Side-chain swaps in an antibody Fv against a ClpX-type ZB domain-containing protein

The starting design is an antibody Fv modelled on a ClpX-type ZB domain-containing protein from Planctomycetota, with its light chain across a helical face and its heavy chain beside an acidic loop. All structures and binding effects described here are computed rather than measured.

Target: MMHRSGIDDNNVQPEDILCDFCGNTAWANDVPCVEGHQGSIICGNCLSVAYCELVLAKEGEPTEEKCRMCLENREEPVWNGAIEPIASICRRCTKQSSAVLNKSKQWDWSKPTA

Starting design: VH: EVQLVQSGAEVKKPGASVKVSCKASGYTFTKYKMYWVRQAPGQGLEWIGEIYPKSGTTNFNEKFKSRATLTVDTSTSTAYLELSSLRSEDTAVYYCARFQFRSYWGQGTLVTVSS VL: DIQMTQSPSSLSASVGDRVTITCKASQNIALVLAWFQQKPGKAPKGLIRSAFLLQSGVPSRFSGSGSGTDFTLTISSLQPEDFATYYCQQYLSRPRTFGQGTKVEIK

Predicted starting complex, target first:
């Protein structure tokens, strides 16, 4: 789980919680998020990008790293985030997280189409 | 650090062939696609094709498919573009590049086709 | 094939100006768009991937936005080293295609 710099780890407010992939505040500016294992977080903006690249474009990098969301290595291409430490998300978690947000009535988010 | 180092400039006559090399270092060569892009003088960028070094799988812009060959030598971490039946409009700087999540480009190879 | 059309083809601006370059795709490419910078006599350099994700080592004055068919590269405060030609590229489908470029000149 990623927090803003300079906060007390024993006094974390909700607005101090960050997307693991872009570092923006989680659930800020009407952007939904999905939580994975061990408090990992991907925001809807990053999820849209990961979906476009892994699912629509069928791109991605090989990885020897575990998926940040499920903590498994499936030996398939991943999408890497934009900030250090670099987080990877696998295609399966990208699809599953996208399905969760796409079905939600709470957020105005939908799967990207091309 | 990642580097893509290309072979030197070439001058060719129409109808000849050229083979441009691109030696990669600083990363696992077989893990990433290699892209080839060209730029004619005063013009924009044009994608030629791509090769995945692990499998040798290639994809081409249809414009070049009949004349272009992409190969790799994994033992030397080197990619090659061969373009045959050269015409004057093939005069360009030819680049190799790796685009995925980080972008790296070779320094470019000028190929001049003139009679 | 997906055509990418940039505007303007060229512009002149002063140091400190906000500069905006647009790129239009002939079909929906979602977020699968990159921006590159090329200085005279040099190879291109990646600036942005996935429409808005800044490449490592690129100054924070560069930003990208847009989705679908309309995309924008913004330089919030132009610097002398930003004199270059800028290209967008779609990588959703093959052939990969570039915009025609936008030349940015410093007054």
């Amino acid at each position: 789980m990623m927090h803003r710099s300079g906060i007390d780890d024993n006094n974390v407010q909700p607005e101090d919680i960050l997307c693991d992939f872009c570092g923006n505040t989680a659930w800020a500016n009407d952007v939904p998020c999905v939580e994975g294992h061990q408090g990992s977080i991907i925001c809807g903006n990053c999820l849209s990008v990961a979906y476009c690249e892994l699912v629509l474009a069928k791109e991605g990098e090989p990885t020897e790293e575990k998926c940040r969301m499920c903590l498994e290595n499936r030996e398939e291409p991943v999408w890497n985030g934009a900030i250090e430490p670099i987080a990877s998300i696998c295609r399966r978690c990208t699809k599953q997280s996208s399905a969760v947000l796409n079905k939600s009535k709470q957020w105005d988010w939908s799967k990207p189409t091309a | 650090e990642v580097q893509l180092v290309q072979s030197g400039a070439e001058v060719k006559k129409p109808g000849a062939s050229v083979k441009v090399s691109c030696k990669a270092s600083g990363y696992t060569f077989t893990k990433y696609k290699m892209y080839w892009v060209r730029q004619a003088p005063g013009q924009g960028l044009e994608w030629i094709g791509e090769i995945y070094p692990k499998s040798g799988t290639t994809n081409f812009n249809e414009k070049f498919k009949s004349r272009a060959t992409l190969t790799v030598d994994t033992s030397t971490s080197t990619a090659y573009l061969e373009l045959s039946s050269l015409r004057s409009e093939d005069t360009a700087v030819y680049y190799c590049a790796r685009f995925q999540f980080r972008s790296y480009w070779g320094q470019g190879t000028l190929v001049t086709v003139s009679s | 094939d997906i055509q990418m059309t940039q505007s303007p083809s060229s512009l002149s601006a002063s140091v400190g100006d906000r500069v905006t370059i647009t790129c239009k795709a002939s079909q929906n490419i979602a977020l699968v768009l990159a921006w590159f910078q090329q200085k005279p006599g040099k190879a291109p350099k990646g600036l942005i991937r996935s429409a808005f994700l800044l490449q490592s080592g690129v100054p924070s004055r560069f930003s990208g936005s847009g989705s679908g068919t309309d995309f924008t590269l913004t330089i919030s405060s132009l610097q002398p080293e930003d004199f270059a030609t800028y290209y967008c590229q779609q990588y959703l489908s093959r052939p990969r295609t570039f915009g025609q470029g936008t030349k940015v000149e410093i007054k």

Numbering is sequential along each chain. Light A30, L31, V32 and F52 cover the patch around target V49 and C52, while light S50 and Y91 hydrogen-bond to target E53. At the loop, heavy K31 pairs with target E64, and heavy K33 and light R96 with target E59. Each trial starts from the running best.

Trial 1 makes heavy F101R/R102K in CDR-H3, where F101 lies against target E61 and W79 and R102 grazes target E84. The calculation has no clear preference, and the starting design stays. Heavy R101 adds a backbone hydrogen bond to target E61, possibly offsetting the lost aromatic packing, while heavy K102 finds no lasting partner.

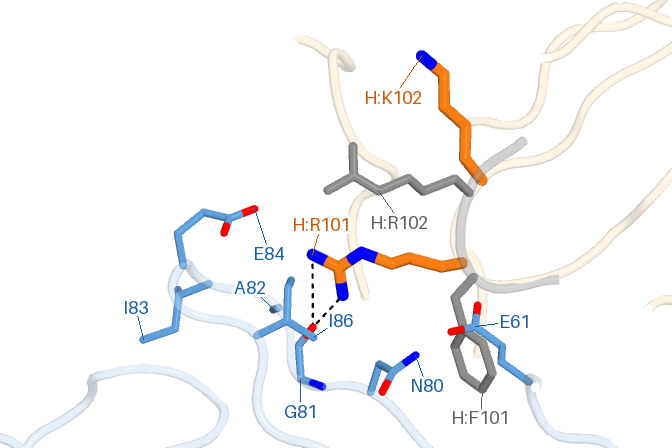
Heavy F101R/R102K near target E61, N80 and E84, with old side chains gray, new ones orange and target residues blue. These views use one predicted model apiece and draw its polar contacts as dashes; the description keeps to bonds found in a majority of the models.

Trial 2, light A30G/F52Y, alters a CDR-L1 contact with target C52 and a CDR-L2 contact with target N45 and V49. The pair is expected to hurt and is dropped. The tyrosine hydrogen-bonds to the target N45 backbone, but the glycine only brushes target C52 and T113. Lost methyl packing or the cost of burying a hydroxyl may outweigh the new bond.

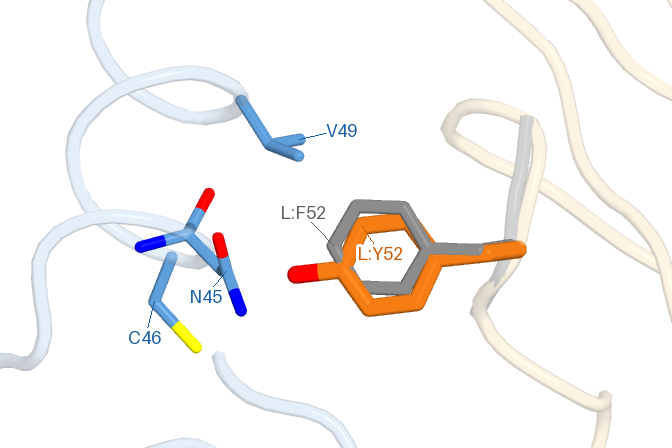
Light F52Y beside target N45, C46 and V49.

In trial 3, light Y91K/L92F replaces the CDR-L3 tyrosine bonded to target E53 and the leucine against target L56 and A114. The predicted effect is neutral, so neither is kept. Light K91 forms a salt bridge with target E61, perhaps compensating for the lost bond, and light F92 extends the leucine's nonpolar contacts to target A57.

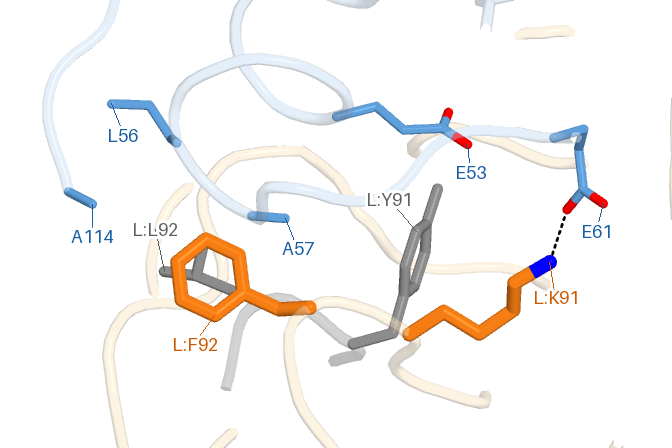
Light Y91K/L92F with target E53, L56, A57, E61 and A114.

Trial 4 combines heavy K31F, at the lysine touching target P62 and E64, with light A30K, at the alanine on target C52. The calculation strongly disfavors them and cannot place the Fv reliably. Loss of the salt bridge, or crowding by a long charged side chain, could be responsible.

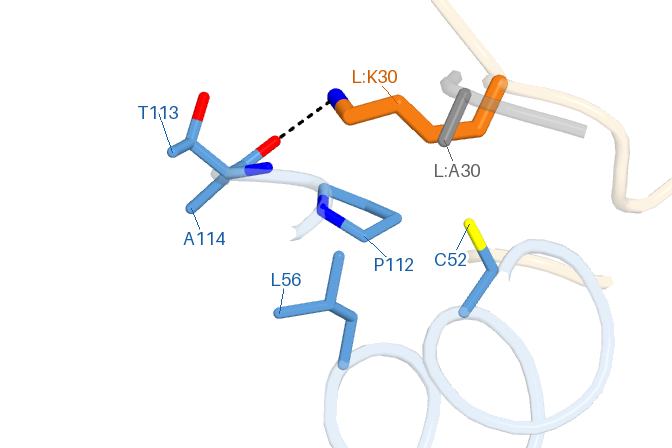
Light A30K among target C52, L56, T113 and A114.

Trial 5 introduces light R49M/L92D. The framework arginine hydrogen-bonds to the backbone of target N80 and G81, and the leucine rests on target L56 and A114. These swaps are expected to hurt badly, and no dependable pose emerges. Methionine cannot replace arginine's hydrogen bonds, and aspartate probably suits the nonpolar patch poorly.

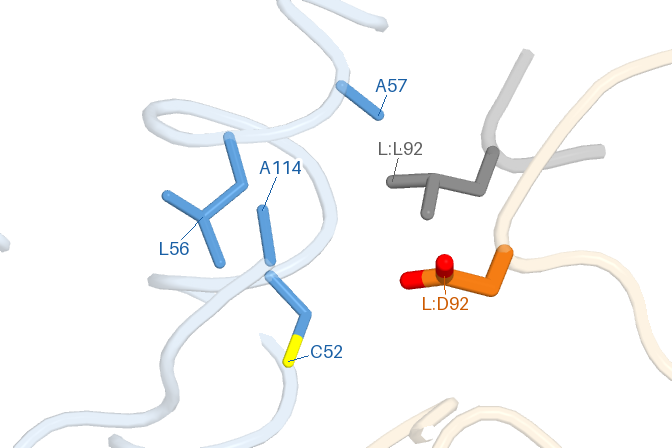
Light L92D with target C52, L56, A57 and A114.

Trial 6 joins heavy K31R to light V32L/Q55D/Y91R. Heavy K31 meets target P62 and E64, light V32 target C52, and light Y91 target E53, while light Q55 has no regular partner. Little change is expected, and the set is not adopted. Heavy R31 bonds instead to target N80 and S88, and light L32 reaches target E53 as light R91 leaves it, so gains and losses may cancel.

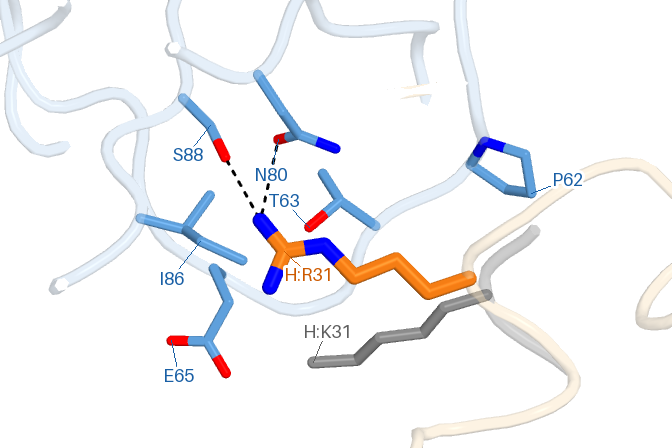
Heavy K31R near target P62, N80 and S88, with the old binder laid onto the new pose.

Heavy Y32G and light L53V, in trial 7, shorten a tyrosine that skims target P62 and a leucine lying on target W79 and A82. The calculation rates this about level with the running best, which stays. The valine retains only target A82, but new links from heavy Y35 to target E59 and heavy K54 to target E75 may compensate.

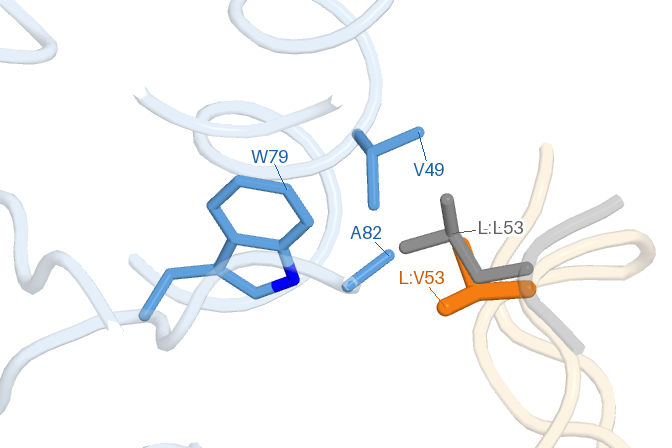
Light L53V beside target V49, W79 and A82.

Trial 8 makes heavy K31W/Y32R, next to target P62 and E64, and light S50M/L53V, where the serine touches target V49 and E53 and the leucine target W79 and A82. The combination is heavily disfavored by the calculation, and its placement is uncertain. Replacing the polar partners of two glutamates with bulkier hydrophobic residues is a plausible cause.

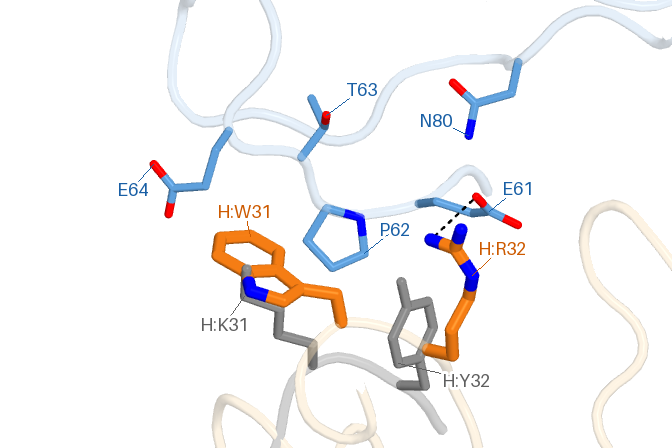
Heavy K31W/Y32R with target E61, P62, E64 and N80.

Trial 9 tests heavy K31N with light Q55D/L92E/R94G. The lysine pairs with target E64, the glutamine has no stable contact, the leucine covers target L56 and A114, and the arginine grazes target E59. The swaps are expected to hurt greatly, leaving the contacts unresolved. Each makes the Fv more negative, which probably works against it on this acidic surface.

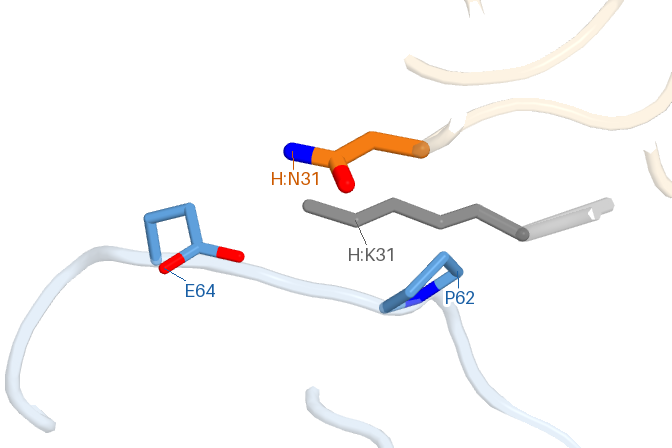
Heavy K31N beside target P62 and E64.

In trial 10, light N28D/F52Y changes the asparagine that bonds to the target T113 backbone and touches target A114, along with the ring on target N45 and V49. The calculation strongly disfavors the pair and yields no trustworthy pose. Aspartate lacks the amide's hydrogen-bond donor, although the tyrosine may also contribute.

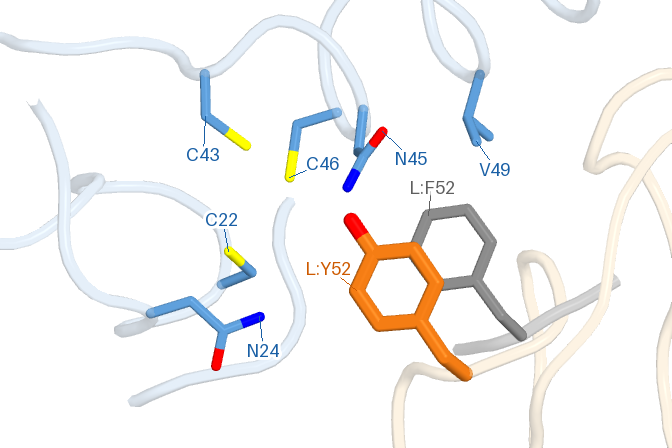
Light F52Y near target C43, N45, C46 and V49.

Trial 11 brings together heavy Y32H and light N28F/R49W/S50D. The tyrosine skims target P62, while the light residues hydrogen-bond, respectively, to target T113, to N80 and G81, and to E53. This set is expected to hurt severely. No clear arrangement is predicted, but rings could disrupt the backbone bonds, and light D50 could repel target E53.

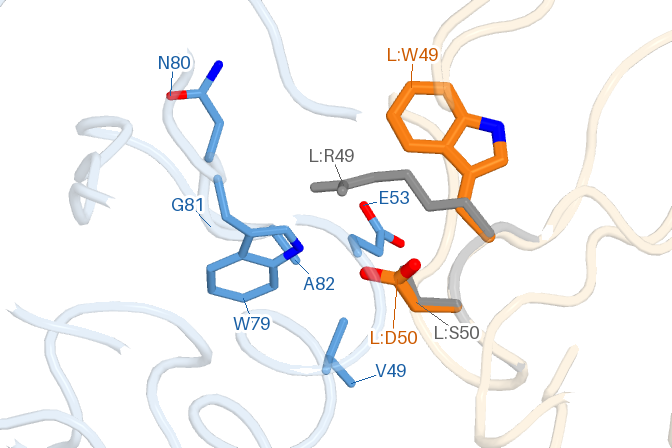
Light R49W/S50D near target E53, N80 and G81, with the variant laid onto the earlier design's pose.

Trial 12 pairs heavy F99E, at a CDR-H3 position without persistent target contact, with light V32L, at the valine on target C52. The pair is favored by the calculation and becomes the running best. Light L32 spans target C52, E53 and A57, heavy Y52 engages target G60, and heavy K31 switches from target E64 to E65. Leucine may fill the space along the helix better, but it also appeared in the neutral trial 6, and neither swap is tested alone.

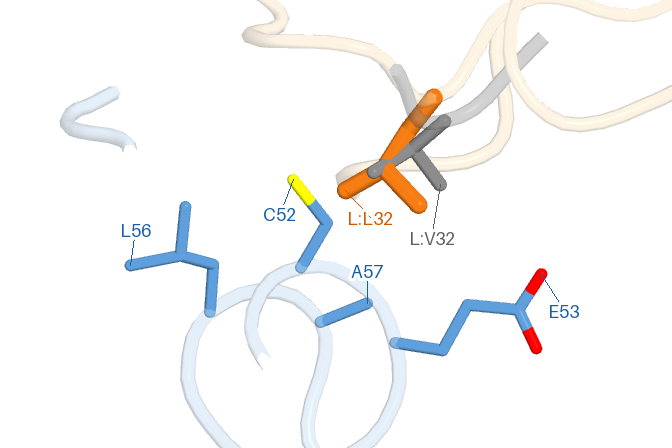
Light V32L against target C52, E53, L56 and A57.

Trial 13 applies heavy K31R to the lysine now paired with target E65, and light N28F to the asparagine at target T113 and A114. Together they are expected to hurt substantially, and the pose becomes unreliable. Since the arginine was tolerated in trial 6, losing the asparagine's hydrogen bond is the likelier cause, though the surrounding sequence differs.

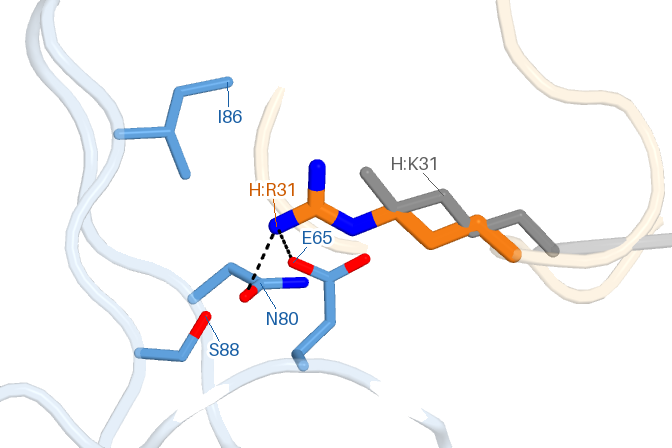
Heavy K31R with target E65, N80, I86 and S88.

Trial 14 makes heavy Y52L/T57A/F101L and light L92S. In CDR-H2, the tyrosine contacts target G60 and E61, and the threonine brushes E61. The phenylalanine now lies on target A82, I83, E84 and I86, and the leucine on target L56 and A114. The calculation sharply disfavors the set and settles on no clear pose. Smaller side chains may surrender too much packing at once.

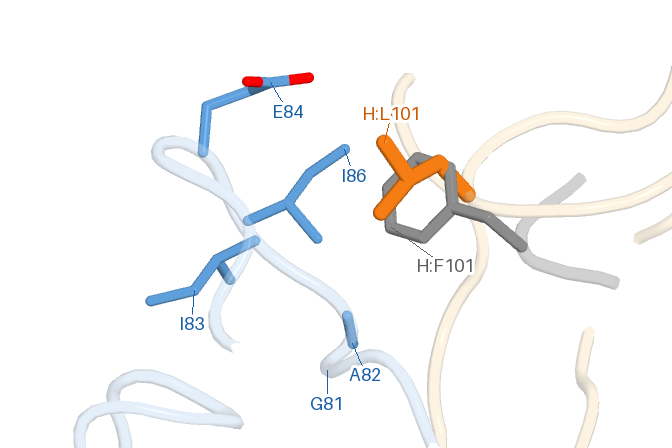
Heavy F101L beside target A82, I83, E84 and I86.

In trial 15, heavy K33N replaces a salt-bridge partner of target E59, and light F52Y alters the ring on target V49. The swaps are expected to hurt markedly, with no reliable contacts to inspect. The lost charge may matter, but every trial containing light F52Y has been disfavored, so both are suspect.

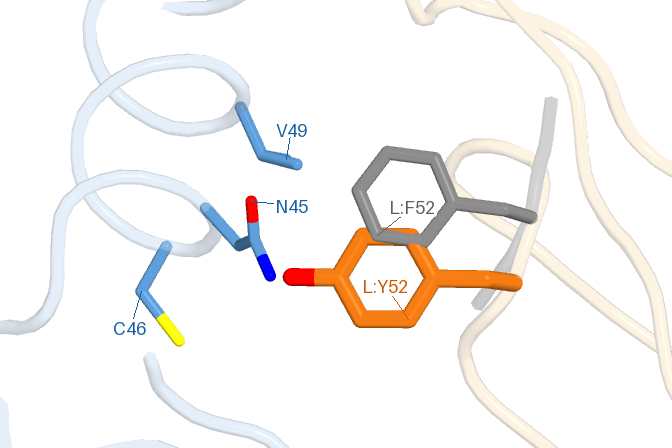
Light F52Y with target N45, C46 and V49.

Trial 16 combines heavy F101R, at the ring on target A82, I83, E84 and I86, with light R96W, at an arginine paired with target E59. They are expected to help and are carried forward. Heavy R101 makes a backbone hydrogen bond to target E61, and light W96 lies against target E59. Heavy K31 and Y32 settle on target P62, while the links to target E65 and G60 gained in trial 12 disappear. Heavy F101R was part of the neutral trial 1, so the benefit may depend on the tryptophan or the swaps already kept.

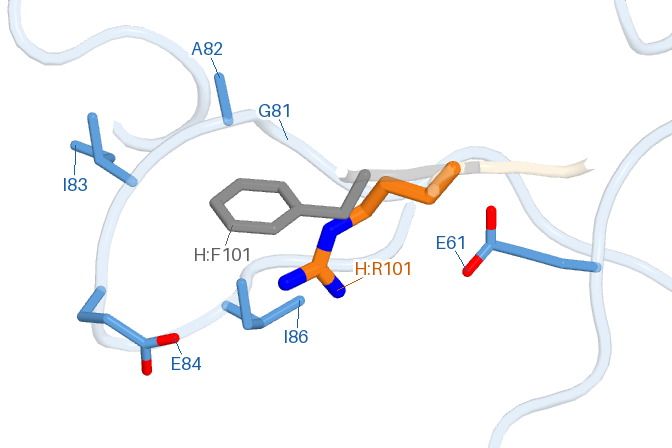
Heavy F101R among target E61, A82, I83, E84 and I86.

Trial 17 introduces heavy Y52D/S55D/Q100G/R101K. The tyrosine and serine have no sustained contacts, the glutamine grazes target G60 and E61, and the arginine bonds to target E61. The calculation favors the set, making it the running best. Heavy K101 keeps that bond, rests against target E61 and bonds to the target N80 backbone, perhaps aided by the flexible glycine beside it. However, light W96 leaves target E59 and heavy E99 comes close to that like charge. The contacts reveal no role for the aspartates.

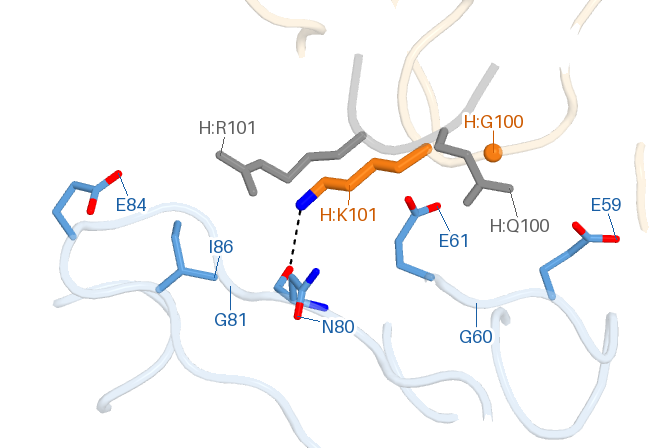
Heavy Q100G/R101K with target E59, G60, E61 and N80.

Trial 18 makes heavy K31V/K101S and light L31V/L92V. Heavy K31 contacts target P62 and E64, heavy K101 target E61 and N80, light L31 target V49 and C52, and light L92 target L56 and A114. The variant is strongly disfavored by the calculation, has no well-defined pose and is discarded. It probably suffers from losing positive charge at the acidic loop and nonpolar reach along the helix.

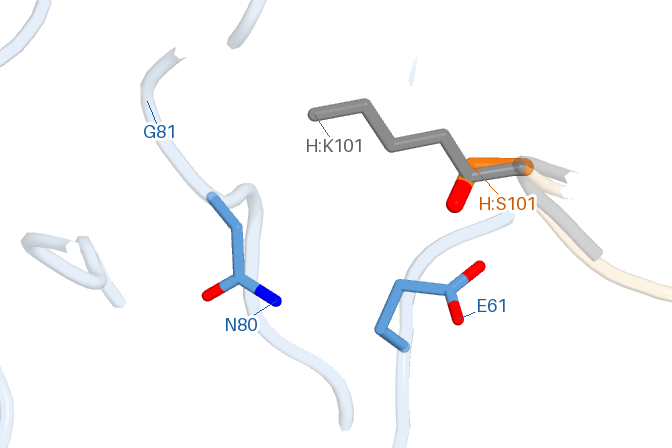
Heavy K101S near target E61, N80 and G81, with the variant laid onto the earlier design's pose.

The overall best is the design from trial 17, carrying heavy Y52D/S55D/F99E/Q100G/F101K and light V32L/R96W. The calculation strongly favors it over the start and models its interface with confidence.

Final design: VH: EVQLVQSGAEVKKPGASVKVSCKASGYTFTKYKMYWVRQAPGQGLEWIGEIDPKDGTTNFNEKFKSRATLTVDTSTSTAYLELSSLRSEDTAVYYCAREGKRSYWGQGTLVTVSS VL: DIQMTQSPSSLSASVGDRVTITCKASQNIALLLAWFQQKPGKAPKGLIRSAFLLQSGVPSRFSGSGSGTDFTLTISSLQPEDFATYYCQQYLSRPWTFGQGTKVEIK

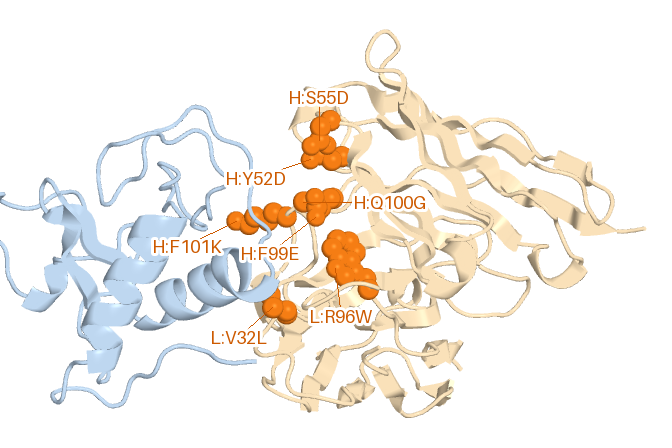
The whole final complex, with the target pale blue, the binder pale orange and side chains that differ from the start as orange spheres.

Against this target, the predictions favor nonpolar coverage of the helix: leucines at light 31 and 32 over the stretch from target V49 to A57, phenylalanine at light 52 on target V49, and a large hydrophobic residue at light 92 against target L56 and A114. Hydrogen bonds complete this surface, from light N28 to the target T113 backbone and from light S50 and Y91 to target E53.

The acidic residues are best matched by well-placed positive side chains. In the final model, heavy K31 pairs with target E64, heavy K101 meets target E61 and N80, light R49 bridges target E53 and E59, and light R94 pairs with target E59. Net charge alone is a poor guide, since the favored design gains acids at heavy 52, 55 and 99.

The predictions argue against uncharged residues at heavy 31, small or acidic ones at light 92, tyrosine at light 52, and replacing light N28, A30, R49 or S50. Each of these cautions rests on swaps made in combination, so it reflects a recurring pattern rather than an isolated effect.